User: How can a nanobody grip a helical surface where nonpolar side chains lie among charged and polar ones? The target is a conserved cytosolic protein from bacteria.

Target: MIYDNLKAMVFELQKSGDTFKLGVLRYFISQVQNKEIELRAQQKPLTDEDVFKVIRKQVKNRKEAAELFEKGGRADLVEKEKKELVVYEEFAKMFPFELEQPVNFPPQNKK

Starting nanobody: EVQLVESGGGLVQPGRSLTLSCAASGFELFLFVMGWYRQAPGKQRELVAAIDGDRTKYIDSVRGRFTISRDNAKNSIYLQMNSLRPEDTALYYCARGFNFDFSDPDDTYWGQGTQVTVSS

Modelled complex:
Amino acid sequence: MIYDNLKAMVFELQKSGDTFKLGVLRYFISQVQNKEIELRAQQKPLTDEDVFKVIRKQVKNRKEAAELFEKGGRADLVEKEKKELVVYEEFAKMFPFELEQPVNFPPQNKK
Amino acid sequence: EVQLVESGGGLVQPGRSLTLSCAASGFELFLFVMGWYRQAPGKQRELVAAIDGDRTKYIDSVRGRFTISRDNAKNSIYLQMNSLRPEDTALYYCARGFNFDFSDPDDTYWGQGTQVTVSS
């Protein structure tokens, strides 16, 4: 799974001392593990697509938080959200999926 | 469900030793910072020891007496406490965090604690 490559980044970031990125990665892994527990209760395995859905949620949440903080005049919090957003966008690039869903759905009845 | 379950506490005489254990479930503990905190009656909870990969950290009052360790196969951490003193009496908590200083309490997960009492 591509997710295994993300977990392996913990080791690399520990060595490099990039504590900000490591903290974001560890929070992300904790969210994926919560999703895995939820899926196990439904007798479903975790997939790379499930992991990417967690990334997409985090990207959306960071964008929404940054907008709220900007309207509230909190430039310090906007900067933090944008830094986290960059990290999540980097994680997303490891996957063969898009952060924004196309508005057009594929035809369902073609044979 | 993330769970941390501490054990190994008890009543001991000064100068004796105890080993605390913390079994983790719902996550792979080696991916995170793991640590031990303690809270004595009427005092704030304080960090005792932490482990992150090959790195360890201790507060000064326990350095040289306490050793944190990890067993990845058992998904557990331990605290070996030697030369125990009455001031080590506290409720000891296992903790999972994202950084060595456990700087965001909303991201820190805690166990229920195990009591250590050092008394004659």

Expert: It needs to cover nonpolar patches while giving nearby polar groups partners. Binding effects and structures here are computed predictions, not experimental observations. Numbering is sequential along each chain.

Initially, binder Leu31 and Phe32 in CDR1 rest on target Lys7, Val10, Arg26, Ile29 and Ser30. Binder Asp52 in CDR2 and Phe98 in CDR3 also meet target Arg26. Each step is compared with the parent sequence, the best design so far.

User: What do V33D and F98Y do?

Expert: They are predicted to diminish binding sharply. Binder Val33 grazes target Arg26, while Phe98 lies against target Arg26, Tyr27 and Ser30. The variant cannot be placed reliably, so contacts cannot explain the loss.

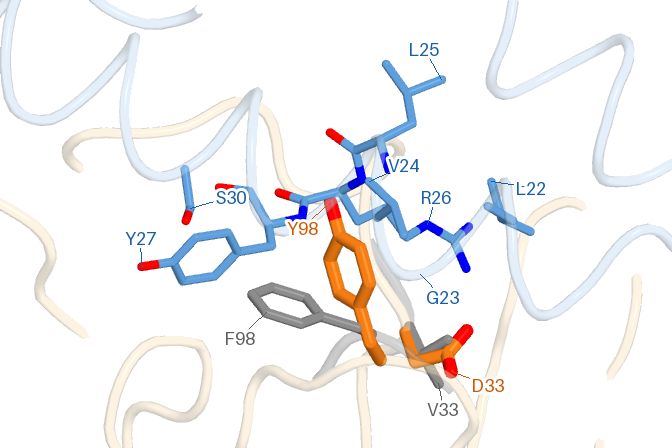
V33D and F98Y are overlaid on the parent pose near target Arg26, Tyr27 and Ser30, with old side chains gray, new ones orange and target residues blue. In every panel, a dashed line is a polar contact in that particular model; the text goes by what most predictions agree on, which may be fewer bonds.

User: What about F30Y with D107R?

Expert: The pair is predicted to boost binding and enters the parent sequence. Binder Tyr30 settles against target Phe11, where Phe30 has no stable contact. Binder Asp107 only brushes target Tyr27, whereas arginine packs against it and forms a salt bridge with target Glu84, despite the target's positive Arg62 nearby. Either mutation could supply the gain.

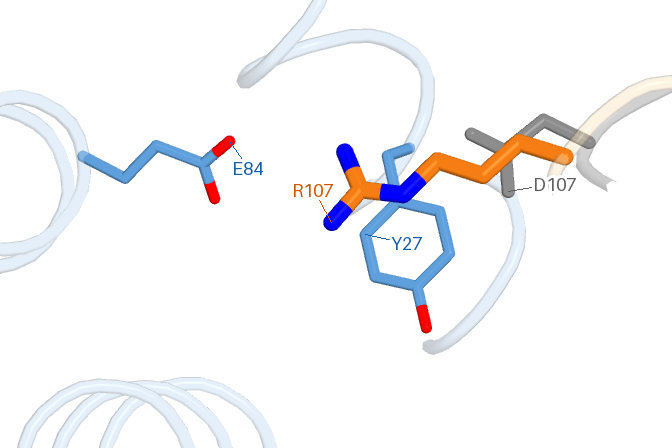
D107R is shown with target Tyr27 and Glu84.

User: And F32H with R107Y?

Expert: This step is predicted to be very damaging. It makes a packing ring more polar and removes the charge facing target Glu84. Either might matter, but no dependable pose emerges.

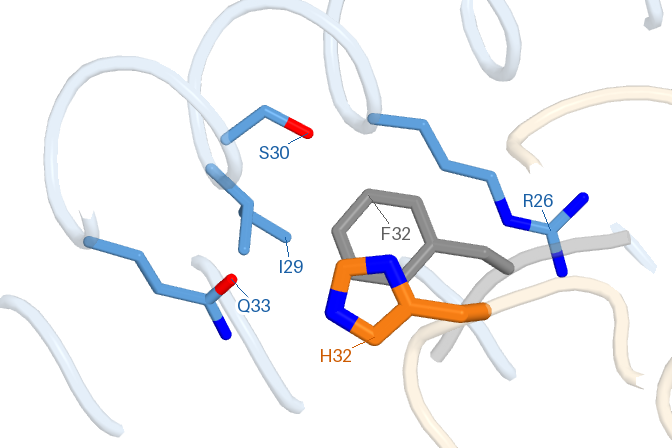
F32H appears beside target Arg26, Ile29, Ser30 and Gln33.

User: How do F27M and F32V fare?

Expert: They are predicted to be tolerated, without displacing the parent sequence. Binder position 27 loses a faint contact with target Gln33, and Val32 gives up most of the ring's packing. Binder Leu31 shifts from target Lys7 and Val10 to Ile29, and Tyr30 gains a backbone hydrogen bond to target Arg26, which may compensate.

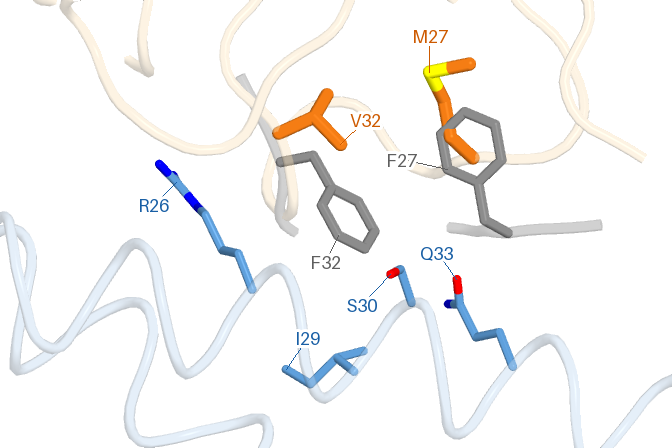
F27M and F32V are drawn with target Arg26, Ile29 and Gln33.

User: What if F32V comes with L31V?

Expert: That is predicted to diminish binding greatly. Both valines merely skim the target, and binder Glu28 loses its salt bridge to target Lys7. Since F32V is tolerated alongside Leu31, shortening both neighbours may leave too little packing.

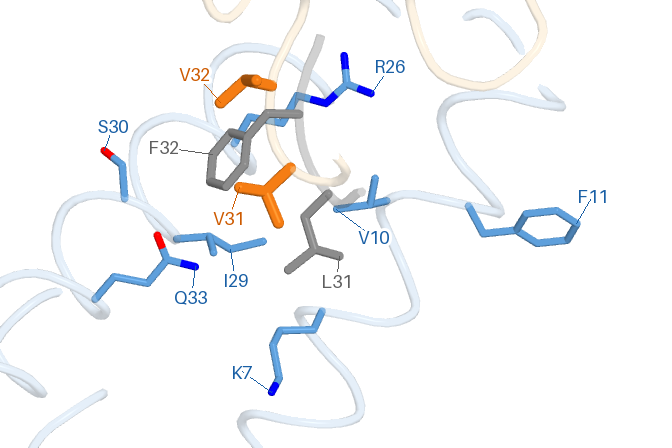
L31V and F32V appear with target Lys7, Val10, Arg26 and Ile29.

User: What happens with G26W and D52Q?

Expert: They are predicted to be severely damaging, with no trustworthy pose. Neutral glutamine cannot keep binder Asp52's salt bridge to target Arg26, and tryptophan adds bulk where Gly26 grazes target Gln33 and Ile37. Their effects cannot be separated.

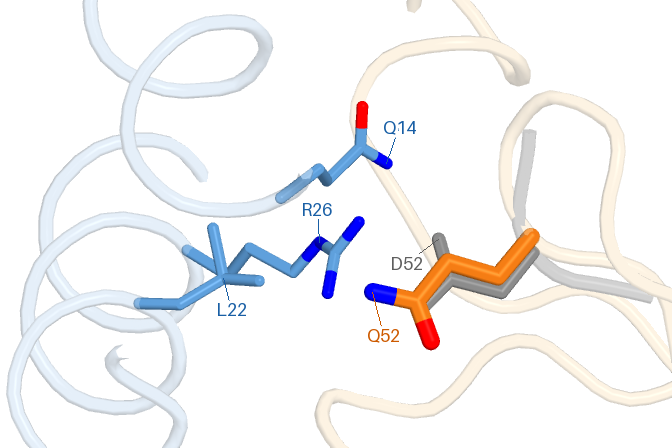
D52Q is shown near target Gln14, Leu22 and Arg26.

User: And F98S alone?

Expert: It is predicted to diminish binding. Binder Ser98 keeps the backbone hydrogen bond and packing with target Arg26 but loses Tyr27 and Ser30. The ring's broad surface probably matters, even though binder Arg96 now bonds to target Ser30.

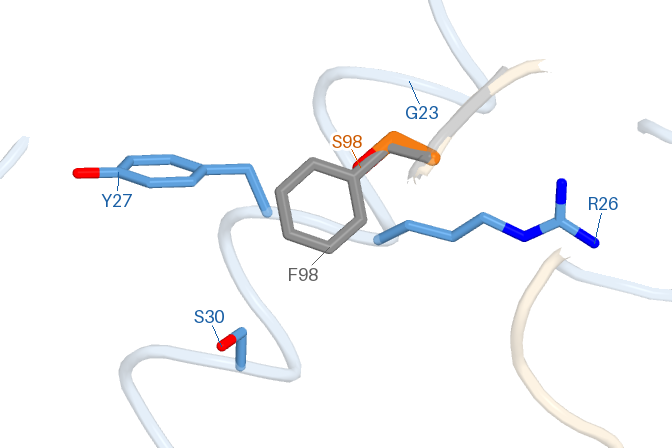
F98S is drawn with target Arg26, Tyr27 and Ser30.

User: What about E28F with R107A?

Expert: The combination is predicted to be damaging. Neither new residue holds a steady contact, so the salt bridges to target Lys7 and Glu84 disappear, along with position 107's packing against target Tyr27.

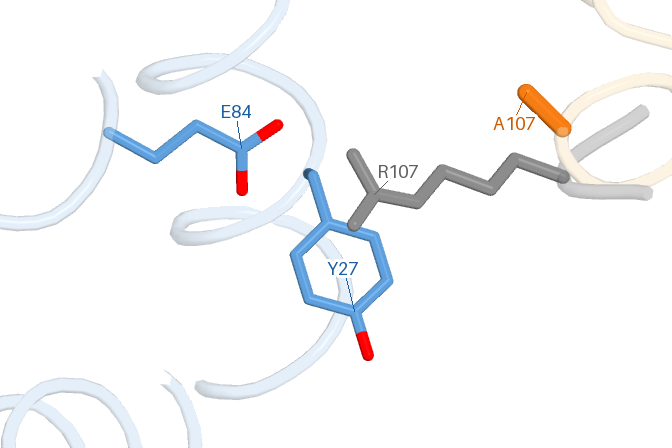
R107A appears beside target Tyr27 and Glu84.

User: How does Y30K fare?

Expert: Binding is predicted to be about unchanged, and the parent sequence stays. Lysine only brushes target Phe11, and binder Leu31 loses target Val10. Tyrosine's packing therefore seems dispensable, hinting that D107R contributes more to their shared gain.

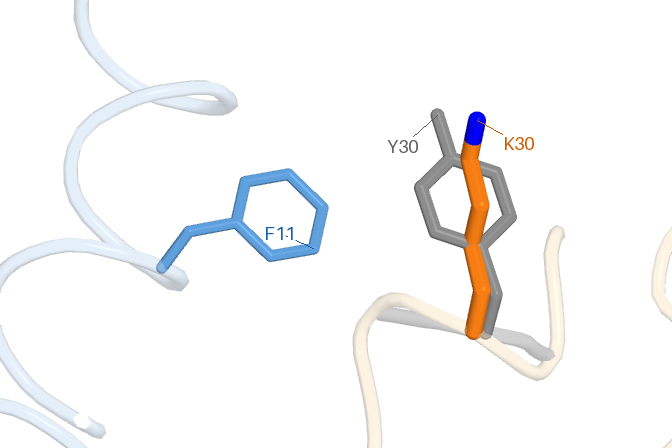
Y30K is shown with target Phe11.

User: What does G53L do?

Expert: This mutation is predicted to be advantageous and is carried forward. Binder Gly53 scarcely reaches target Gln14, whereas leucine packs against both Phe11 and Gln14, plausibly covering exposed nonpolar surface. Binder Asp52 switches to a backbone hydrogen bond and packing with that glutamine.

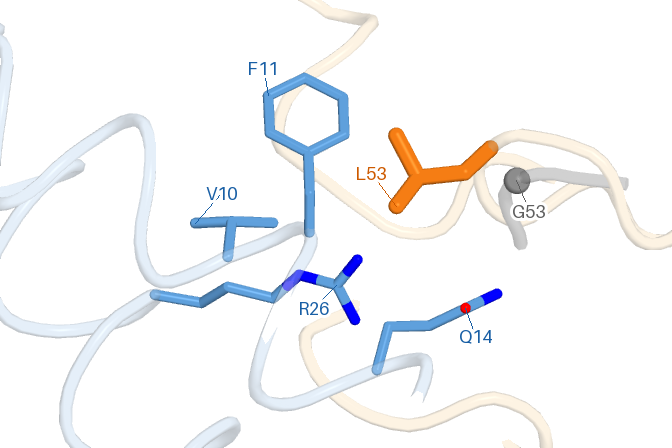
G53L is drawn among target Val10, Phe11, Gln14 and Arg26.

User: And E28L with V33Y?

Expert: Together they are predicted to diminish binding steeply. Leucine cannot reproduce binder Glu28's polar links to target Lys7 and Gln33, and tyrosine may crowd target Arg26. Without a reliable pose, both explanations are tentative.

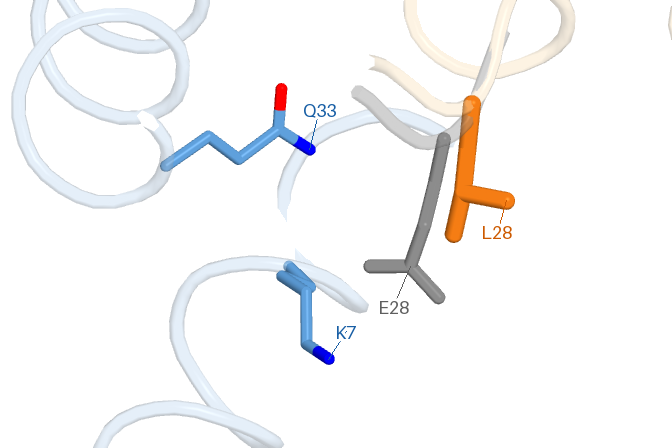
E28L appears with target Lys7 and Gln33.

User: What about V33D with R107L?

Expert: This step is predicted to be highly damaging and leaves the binder's placement uncertain. It replaces the arginine lying against target Tyr27 and puts charge at a barely contacting valine, which might support the binder's own structure.

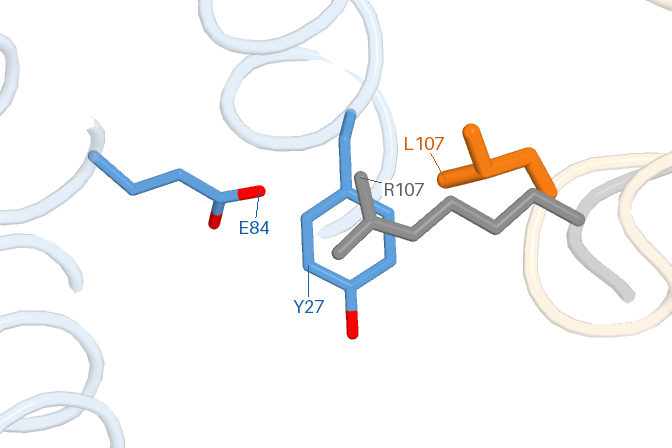
R107L is overlaid on the parent pose beside target Tyr27 and Glu84.

User: How do D52E and N99T fare?

Expert: They are predicted to diminish binding. Binder Glu52 retains the salt bridge to target Arg26, and Thr99 packs more closely against target Thr19. However, target Gln14 loses hydrogen bonds with binder positions 52 and 55, perhaps because the longer acid displaces CDR2.

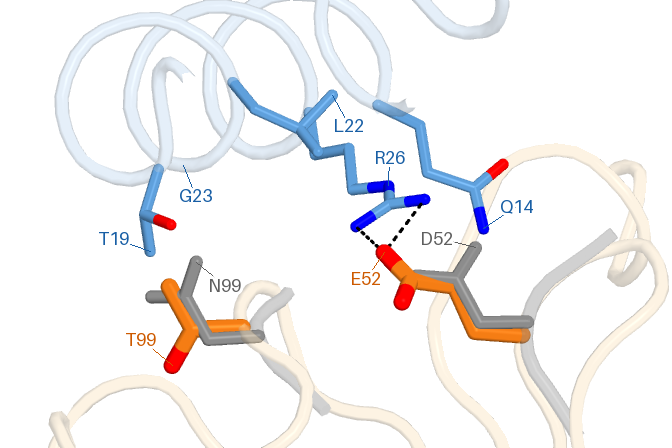
D52E and N99T are shown with target Gln14, Thr19 and Arg26.

User: What happens with L31W and P105S?

Expert: They are predicted to boost binding, and both join the parent sequence. Binder Trp31 keeps leucine's contacts and adds target Phe11, although binder Glu28 loses its salt bridge. Position 105 has no stable contact either way, so the larger ring is the likelier cause, but a loop effect from serine remains possible.

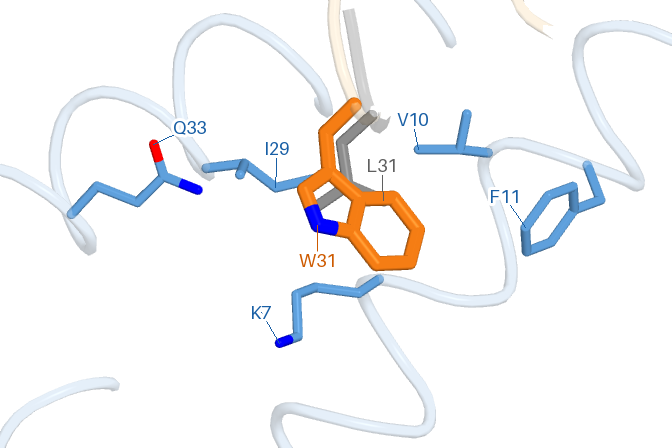
L31W is drawn with target Lys7, Val10 and Phe11.

User: And W31L with F98N?

Expert: The pair is predicted to be damaging. Binder position 31 loses target Phe11, and position 98 loses target Tyr27 and Ser30. Both backbone bonds to target Arg26 survive and binder Glu28's salt bridge returns, suggesting that these cannot replace aromatic packing.

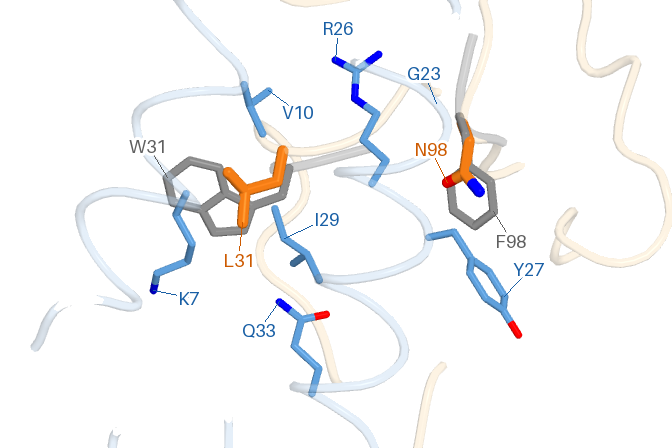
W31L and F98N appear with target Lys7, Val10, Arg26 and Tyr27.

User: What do E28H and V33Q do?

Expert: They are predicted to diminish binding. Binder His28 keeps a backbone hydrogen bond to target Gln33 and adds packing, while position 33 still grazes target Arg26. Binder Asp52 loses packing against target Gln14, but the contacts offer no clear explanation.

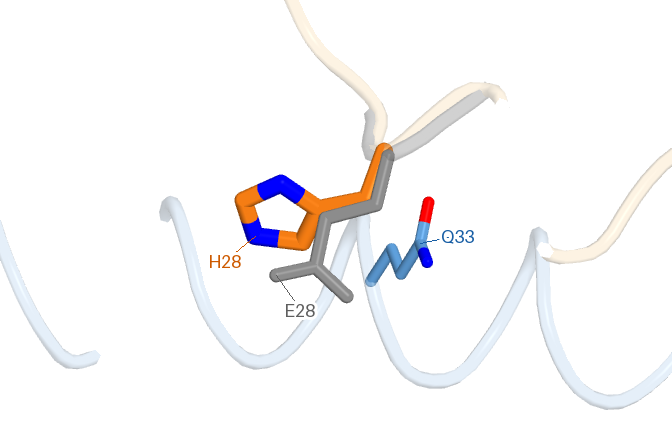
E28H is shown beside target Gln33.

User: Which design is best overall, and what does this target want?

Expert: The design carrying F30Y, L31W, G53L, P105S and D107R is predicted to bind far better than the start, with a confidently modelled interface.

Final sequence: EVQLVESGGGLVQPGRSLTLSCAASGFELYWFVMGWYRQAPGKQRELVAAIDLDRTKYIDSVRGRFTISRDNAKNSIYLQMNSLRPEDTALYYCARGFNFDFSDSDRTYWGQGTQVTVSS

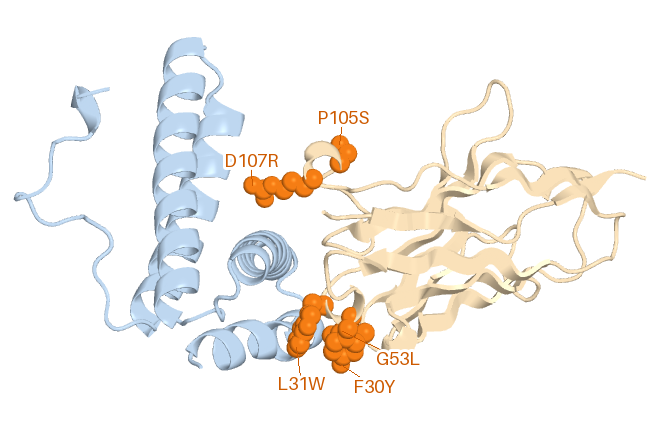
The final complex shows the target in pale blue and the binder in pale orange, with mutated side chains as orange spheres.

The predictions favor broad nonpolar contacts around a polar anchor. Binder Leu53 covers target Phe11 and Gln14, and binder Phe98 covers target Arg26, Tyr27 and Ser30; single mutations support both. Paired mutations suggest a large aromatic at binder position 31 for target Lys7, Val10 and Phe11, a short acid at 52 for target Arg26, and arginine at 107 for target Tyr27 and Glu84. Binder position 30 appears more permissive.

They disfavor small polar residues at binder position 98 and shortening 31 and 32 together. Keeping binder Glu28 and Val33 is also prudent: every variant replacing either is predicted to bind worse, though each carries a second mutation.